Biochemist: The target is a Lactococcus transcriptional regulator, possibly one domain of it: MKFNIINAIRTNNFNDPDIQNKLISSWNDNQNLVKEAFTMGKTVFGVYHEYESNYKGDYSFSIGIEDFLKGKYDCSSYAWKKYEIDTSDKLGILNTWKIIWDAEEKGNLTRIYDFDLEVYDPNGKIYILVAYR

The starting nanobody, numbered sequentially, is: QVQLQESGGGLVQPGGSLRLSCTASESLSDNTIMGWYRQISGKERELVARISSDGSLTDYSDSVKGRFTITRDNTKNTVYLQMNSLKRGDTAVYYCNALSFEYYYFSSIWGQGTQVTVSS

This is the structural model for those sequences.
């Protein structure tokens, strides 16, 4: 998969009291581009990148849109651990990140921390891809 | 919660026409993309057509371009598929889909399907 990002915000999972508003505004401000992408059968991404350190540090969040021909982000460079999301659970994405973080703390997952993805497929599937070694 | 009900399937001869309808049980958000998919026996479900929430943008699979038309009437919470020049290869179960997206909530709702059979 290849994609381009369309925005960027800077935040922290634990130290930014405005994180929810920043994430919500990112999606709302770009909702027309996201709807266009899904209508045309393109995959949309929540992109976590430019990490200061690990999941406890500052990072950038961006929305990515699939672009096979001109995509600057290329998923082929890494091995990916895939976590499928239970879409019947409104907290499914958050709970899955917590599972990922617990696996890191226990030494069961070694993340690369270049970029990691929430993948929103136009047929309604969601999964998380985490680059690992 | 939201349910999709398809209608209009049936048996038709090659070259014939059918119009499928799909009605949502509740008003859909202005973020909702509607679509028609089909499953030919022994194959994976495949795209037929998608339409944006306001109807301004459509996408069709190559196999149906020029023969099928997707439209929607948001006042009736209904999406339509007009199928013309039907071929035996169009025989499938046709599914309606509603795809809604918000920050932490991604909803894909499917109808139960309606059979279209193209046979002499």
């Amino acid at each position: 998969m290849k994609f381009n990002i369309i925005n960027a915000i800077r935040t922290n999972n634990f130290n930014d009291p405005d994180i929810q508003n920043k994430l919500i505004s990112s999606w709302n401000d770009n909702q027309n581009l996201v709807k266009e992408a899904f209508t045309m059968g393109k995959t949309v991404f929540g992109v976590y990148h430019e990490y200061e350190s690990n999941y406890k540090g500052d990072y950038s969040f961006s929305i990515g849109i699939e672009d096979f021909l001109k995509g600057k982000y290329d998923c082929s460079s890494y091995a990916w651990k895939k976590y499928e999301i239970d879409t019947s659970d409104k907290l499914g994405i958050l709970n899955t990140w917590k599972i990922i973080w617990d696996a890191e703390e226990k030494g069961n997952l070694t993340r690369i921390y270049d970029f990691d993805l929430e993948v929103y497929d136009p047929n309604g599937k969601i999964y998380i891809l985490v680059a690992y070694r | 919660q939201v349910q999709l009900q398809e209608s209009g399937g049936g048996l038709v001869q090659p070259g014939g026409s059918l119009r499928l309808s799909c009605t949502a049980s509740e008003s859909l958000s202005d973020n909702t993309i509607m679509g028609w998919y089909r499953q030919i026996s022994g194959k994976e479900r495949e795209l037929v057509a998608r339409i944006s929430s306001d109807g301004s943008l459509t996408d069709y699979s190559d196999s149906v371009k020029g023969r099928f038309t997707i439209t929607r009437d948001n006042t009736k919470n209904t999406v339509y598929l007009q199928m013309n020049s039907l071929k035996r290869g169009d025989t499938a179960v046709y599914y309606c889909n509603a795809l809604s997206f918000e920050y932490y909530y991604f909803s894909s709702i499917w109808g139960q399907g309606t059979q279209v059979t193209v046979s002499s």

Structural biologist: All structures and binding outcomes here are computed rather than measured.

Biochemist: Does the binder replacement Arg50Tyr raise, lower or preserve predicted binding?

Structural biologist: It lowers it sharply. In CDR2, Arg50 lies against target Thr39 and hydrogen-bonds to target Asn123. With tyrosine no reliable pose emerges, perhaps because a rigid ring cannot follow arginine's flexible path.

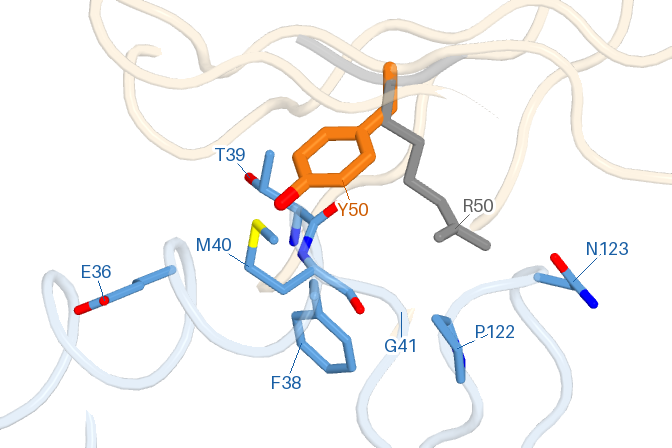
Arg50Tyr laid onto the earlier pose near target Thr39 and Asn123, with the old side chain gray, the new orange and target residues blue. Throughout, dashed lines are the polar contacts of just the one model drawn; the text follows the consensus of the predictions, so the two can differ.

Biochemist: Does Tyr103Pro/Phe106Tyr, in CDR3, enhance predicted affinity?

Structural biologist: No, it is diminished. Pro103 keeps tyrosine's contact with target Ile24 and adds Trp27. Tyr106 retains phenylalanine's partners, target Phe38, Tyr120, Gly124 and Ile126, and adds backbone hydrogen bonds to Asp121 and Gly124. These gains leave the loss unexplained.

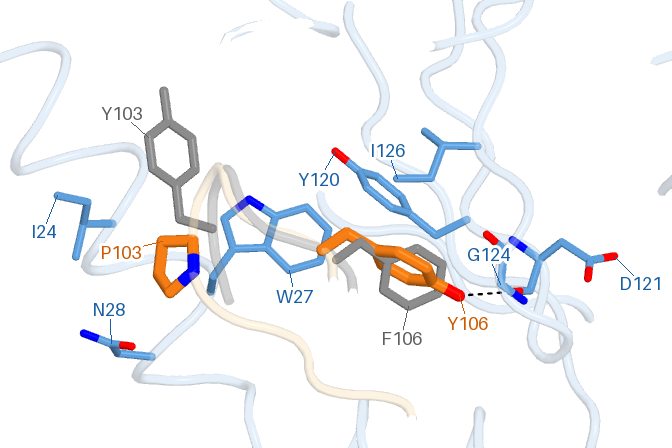
Tyr103Pro/Phe106Tyr with target Ile24, Trp27, Asp121 and Gly124.

Biochemist: Is Leu57Val/Phe106Ala good or bad for modelled binding?

Structural biologist: Very bad, with no dependable pose. Both side chains shrink: Leu57, which covers target Glu36, Thr39 and Met40 from CDR2, and Phe106. Their effects cannot be separated here.

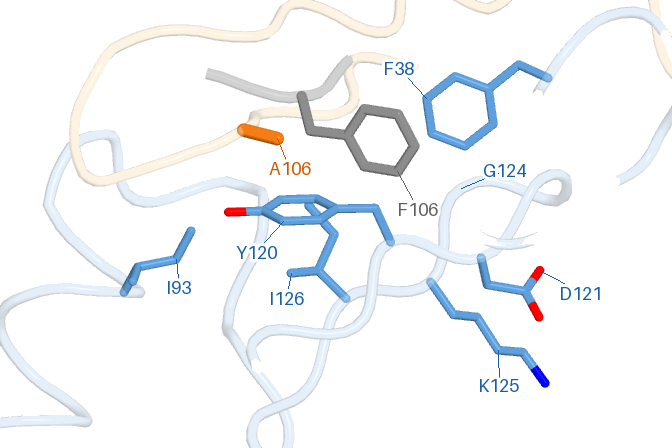
Phe106Ala with target Phe38, Tyr120 and Ile126.

Biochemist: What does Tyr103Pro alone do to predicted binding?

Structural biologist: It raises it, giving a new running best. Proline again meets both Ile24 and Trp27 on a target helix, and may also stiffen CDR3. That points to Phe106Tyr as the earlier liability, possibly because burying a hydroxyl costs more than its hydrogen bonds repay.

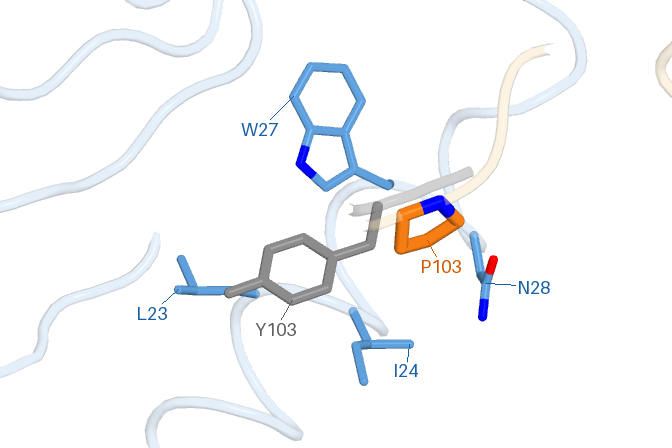
Tyr103Pro with target Ile24 and Trp27.

Biochemist: Does Arg50Pro/Ser108Asp improve expected affinity over that running best?

Structural biologist: No, it falls steeply, and no convincing pose remains. Arg50 rests on target Thr39, while Ser108 in CDR3 hydrogen-bonds to the backbone of target Asn123. Proline could distort the binder's strand, or aspartate could bring charge too near that backbone.

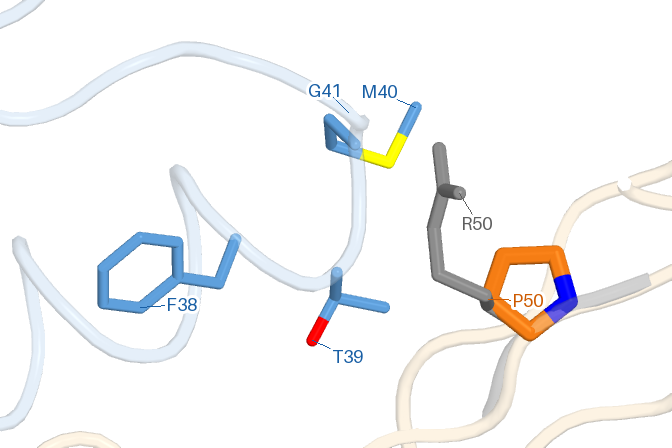
Arg50Pro laid onto the earlier pose near target Phe38, Thr39 and Met40.

Biochemist: Is Leu99Phe/Tyr104Arg, in CDR3, good or bad in the prediction?

Structural biologist: Very bad. Phe99 keeps leucine's contacts with target Phe38 and Pro122 and adds Gly124, but binder Ser108 loses its hydrogen bond. Tyr104 leans on target Ile24, whereas arginine only grazes Leu23, Tyr48, Lys90 and Ile93. Crowding at 99 or misplaced charge at 104 might be responsible.

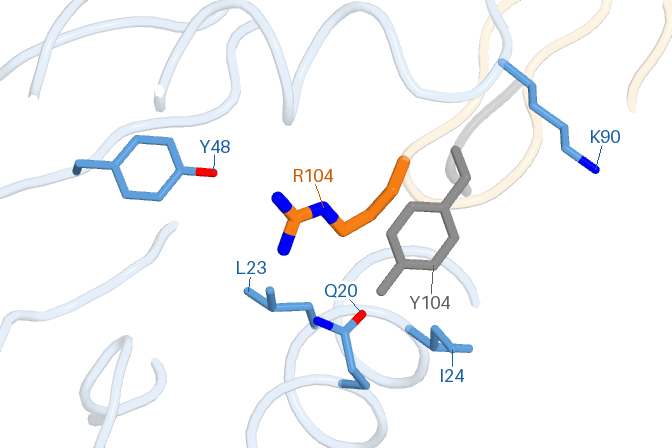
Tyr104Arg with target Leu23, Ile24, Tyr48 and Lys90.

Biochemist: Which way does Phe101Tyr/Pro103Leu move computed binding?

Structural biologist: Far down. In CDR3, Phe101 sits among target Trp27, Val34, Phe38 and Tyr120. Tyrosine hydrogen-bonds to the backbone of target Gln31 but leaves Trp27 and Tyr120. Leu103 keeps proline's partners without its rigidity, so either replacement may contribute.

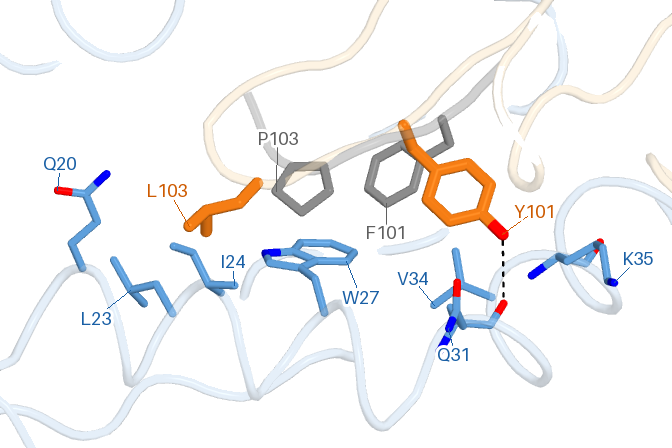
Phe101Tyr/Pro103Leu with target Ile24, Trp27, Gln31 and Val34.

Biochemist: Is predicted affinity enhanced by Leu99Asn?

Structural biologist: No, diminished. Asparagine trades leucine's packing against target Phe38 and Pro122 for a hydrogen bond to the Pro122 backbone. This spot apparently prefers nonpolar contact.

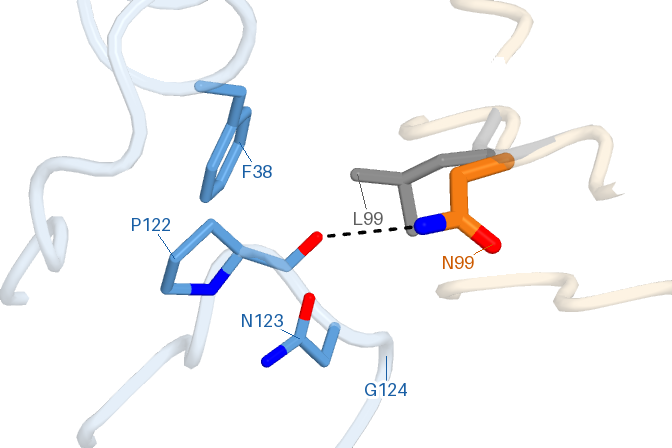
Leu99Asn with target Phe38 and Pro122.

Biochemist: Does Ile33Leu/Ile51Gln help or harm modelled binding?

Structural biologist: It harms it badly, leaving no trustworthy pose. Ile33 in CDR1 nestles against target Lys35, Phe38 and Thr39, where its branching may matter. Ile51 in CDR2 hardly reaches target Thr39, so glutamine might instead unsettle the nanobody's own core.

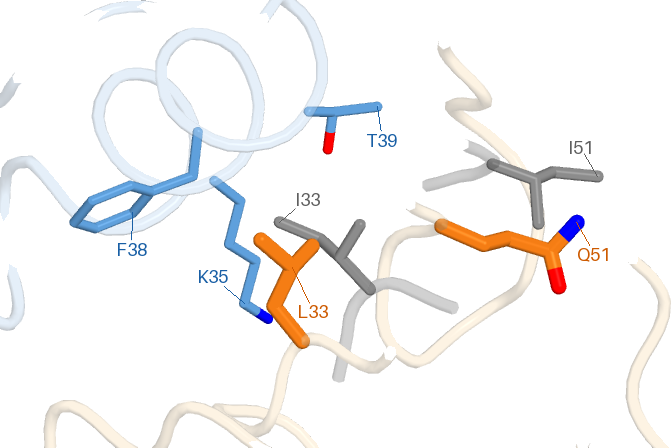
Ile33Leu/Ile51Gln with target Lys35, Phe38 and Thr39.

Biochemist: Does Tyr104Asn/Tyr105Asp raise, lower or preserve predicted binding?

Structural biologist: It lowers it. Asn104 only brushes target Ile24, which the tyrosine ring covers, and binder position 105 has no consistent partner either way. Losing the ring at 104 is a plausible cause, though it isn't isolated.

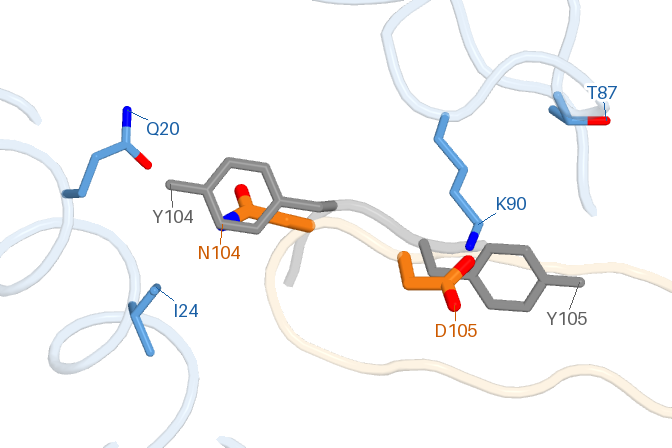
Tyr104Asn/Tyr105Asp with target Gln20, Ile24 and Lys90.

Biochemist: Does Glu102Gly/Tyr104Phe beat the running best in expected affinity?

Structural biologist: Yes, and both replacements carry forward. Phe104 extends from target Ile24 to Gln20 and Leu23, while binder Phe101 shifts from target Trp27 and Tyr120 toward Lys35. Position 102 has no lasting contact before or after. Shedding the hydroxyl may suit this largely nonpolar patch, or glycine may let CDR3 settle differently.

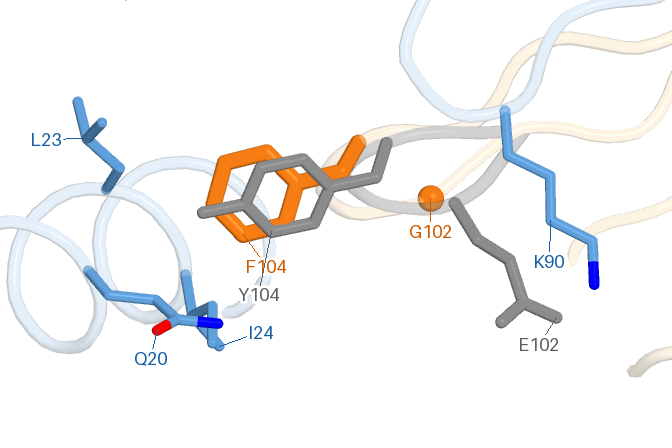
Glu102Gly/Tyr104Phe with target Gln20, Leu23 and Ile24.

Biochemist: Is Ile33Met/Thr58Leu good or bad for computed binding?

Structural biologist: Very bad. Met33 keeps target Phe38 but exchanges Lys35 for Thr39. Position 58 in CDR2 merely skims target Thr39 and Met40 with either residue. Isoleucine's compact shape may fit this helix better, although both variants replacing it carry a second change.

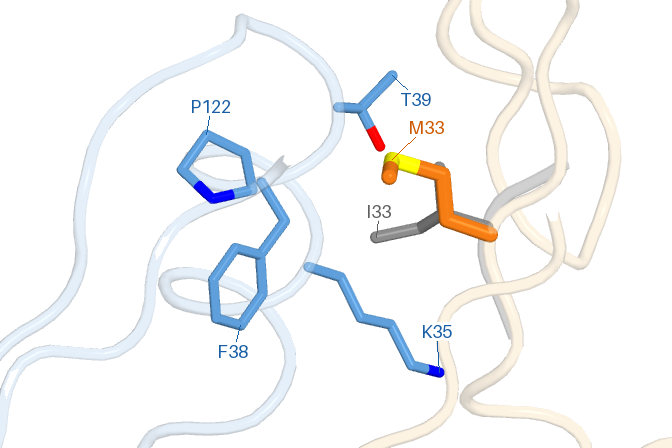
Ile33Met with target Lys35, Phe38 and Thr39.

Biochemist: What does Leu57Val alone do to predicted binding?

Structural biologist: It roughly preserves it, so the running best stands. Leucine now touches only target Glu36, and valine adds Thr39 and Met40 without evident benefit. Either aliphatic residue seems acceptable.

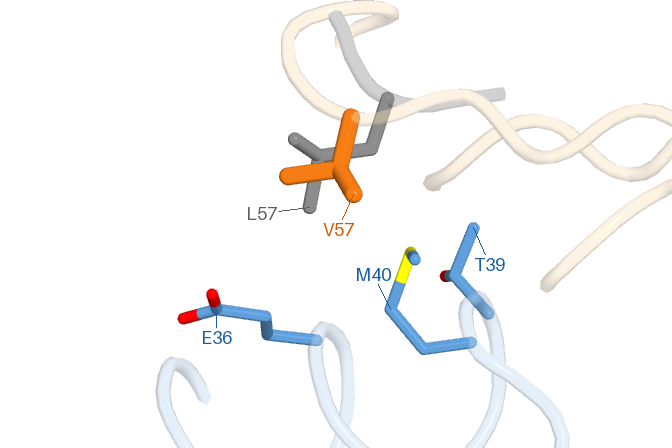
Leu57Val with target Glu36, Thr39 and Met40.

Biochemist: Is modelled affinity enhanced by Asn31Arg/Ile51Pro?

Structural biologist: No, greatly diminished. In CDR1, Arg31 keeps asparagine's hydrogen bond to target Gln31 and adds one to Asn28. Pro51, like isoleucine, scarcely meets the target, yet its CDR2 neighbours Ser52 and Leu57 lose their contacts with target Thr39 and Glu36. Proline may be deforming the start of that loop.

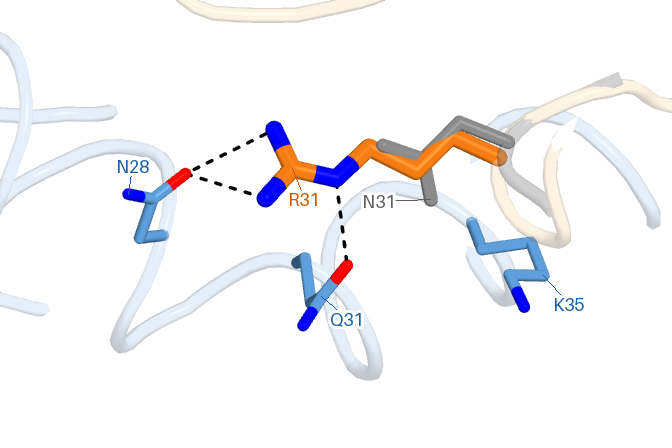
Asn31Arg with target Asn28, Gln31 and Lys35.

Biochemist: Is Asp30His, in CDR1, good or bad in the prediction?

Structural biologist: Neither, and it isn't kept. Asp30's backbone hydrogen bond to target Lys35 disappears, but binder Asp54 forms a salt bridge with that lysine and Ser52 moves against it, perhaps compensating.

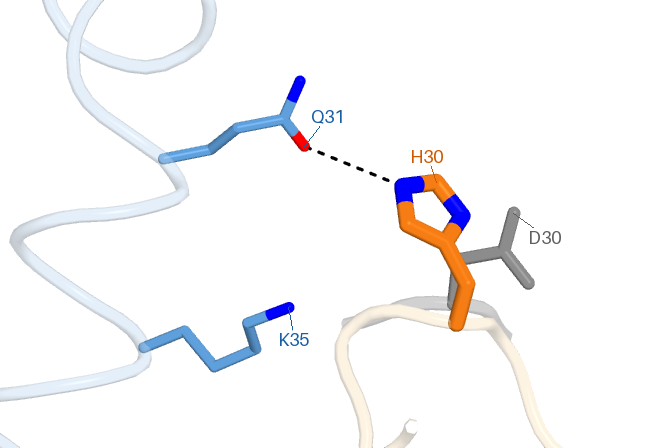
Asp30His with target Gln31 and Lys35.

Biochemist: Does Asn31Arg/Phe106Ala raise, lower or preserve predicted binding?

Structural biologist: It raises it, making this the running best. Arg31 again bonds to target Asn28 and Gln31. Ala106 largely withdraws from target Phe38, Tyr120, Gly124 and Ile126, while binder Phe104 gains target Trp27 and Phe61. Removing one ring may let another sit deeper, though neither replacement is isolated. Alanine's earlier setback came with Leu57Val and before the other CDR3 changes, so context probably matters.

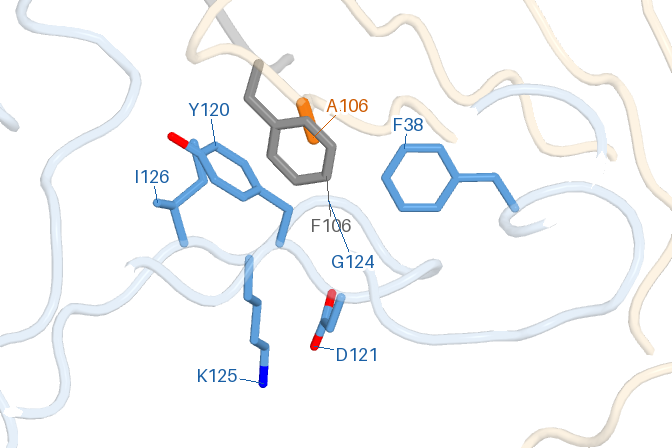
Phe106Ala with target Phe38, Tyr120, Gly124 and Ile126.

Biochemist: Does Pro103Phe enhance expected affinity?

Structural biologist: No, it drops sharply. Phenylalanine adds target Gln20 and Leu23 to proline's Ile24 and Trp27, but binder Phe104 loses target Trp27 and Phe61. The bulkier residue seems to displace its neighbour, and proline's backbone restraint is gone.

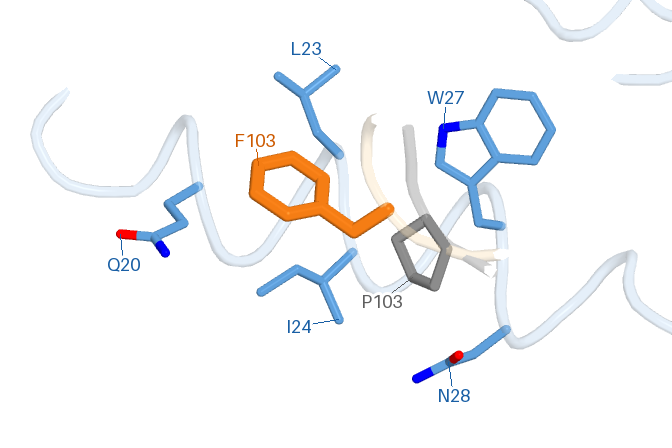
Pro103Phe with target Gln20, Leu23, Ile24 and Trp27.

Biochemist: Is Thr58Val/Phe104His good or bad for modelled binding?

Structural biologist: Bad. Val58 stays marginal, just brushing target Met40. His104 keeps target Trp27 and Phe61 and hydrogen-bonds to Trp27, Glu118 and Tyr120, but loses phenylalanine's packing on Leu23 and Glu118. The pocket may prefer a nonpolar ring even with polar partners available.

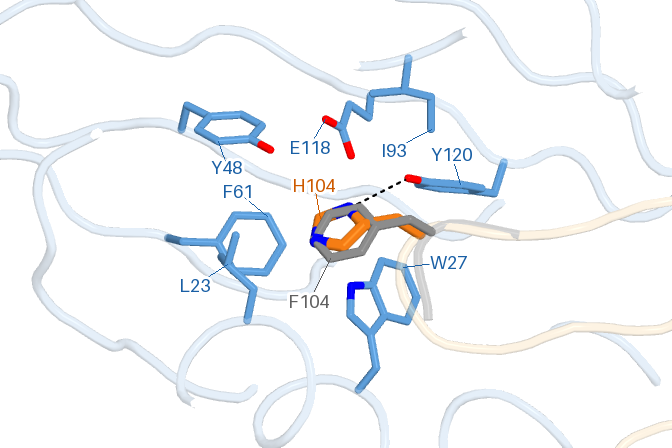
Phe104His with target Leu23, Trp27, Phe61, Glu118 and Tyr120.

Biochemist: Which design comes out best overall?

Structural biologist: The one carrying Asn31Arg/Glu102Gly/Tyr103Pro/Tyr104Phe/Phe106Ala, predicted to bind far better than the start, with a confidently modelled interface: QVQLQESGGGLVQPGGSLRLSCTASESLSDRTIMGWYRQISGKERELVARISSDGSLTDYSDSVKGRFTITRDNTKNTVYLQMNSLKRGDTAVYYCNALSFGPFYASSIWGQGTQVTVSS

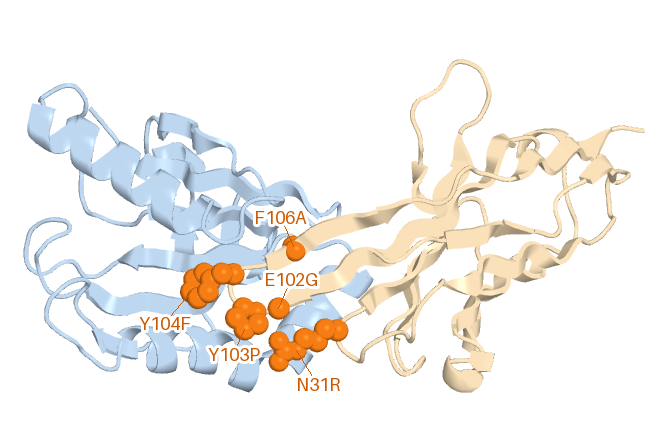
The final complex, with the target pale blue, the binder pale orange and side chains differing from the start as orange spheres.

Biochemist: What does this target want from a binder?

Structural biologist: The predictions favor nonpolar CDR3 side chains: leucine at 99 against target Phe38 and Pro122, phenylalanine at 101 against Val34, Lys35 and Phe38, proline at 103 against Ile24 and Trp27, and phenylalanine at 104 among Leu23, Trp27, Phe61 and Glu118. Small residues at binder positions 102 and 106 accompany that arrangement.

Along the target's helical surface, they favor binder Arg31 reaching Asn28 and Gln31, Ile33 against Phe38, and Arg50 over Thr39. Binder positions 30 and 57 tolerate the alternatives tried. The predictions argue against bulk at 103, against disturbing Ile33, Arg50 or Ile51, and against polar groups at 99, 101 or 104, even when these add hydrogen bonds, though several of those lessons rest on paired replacements.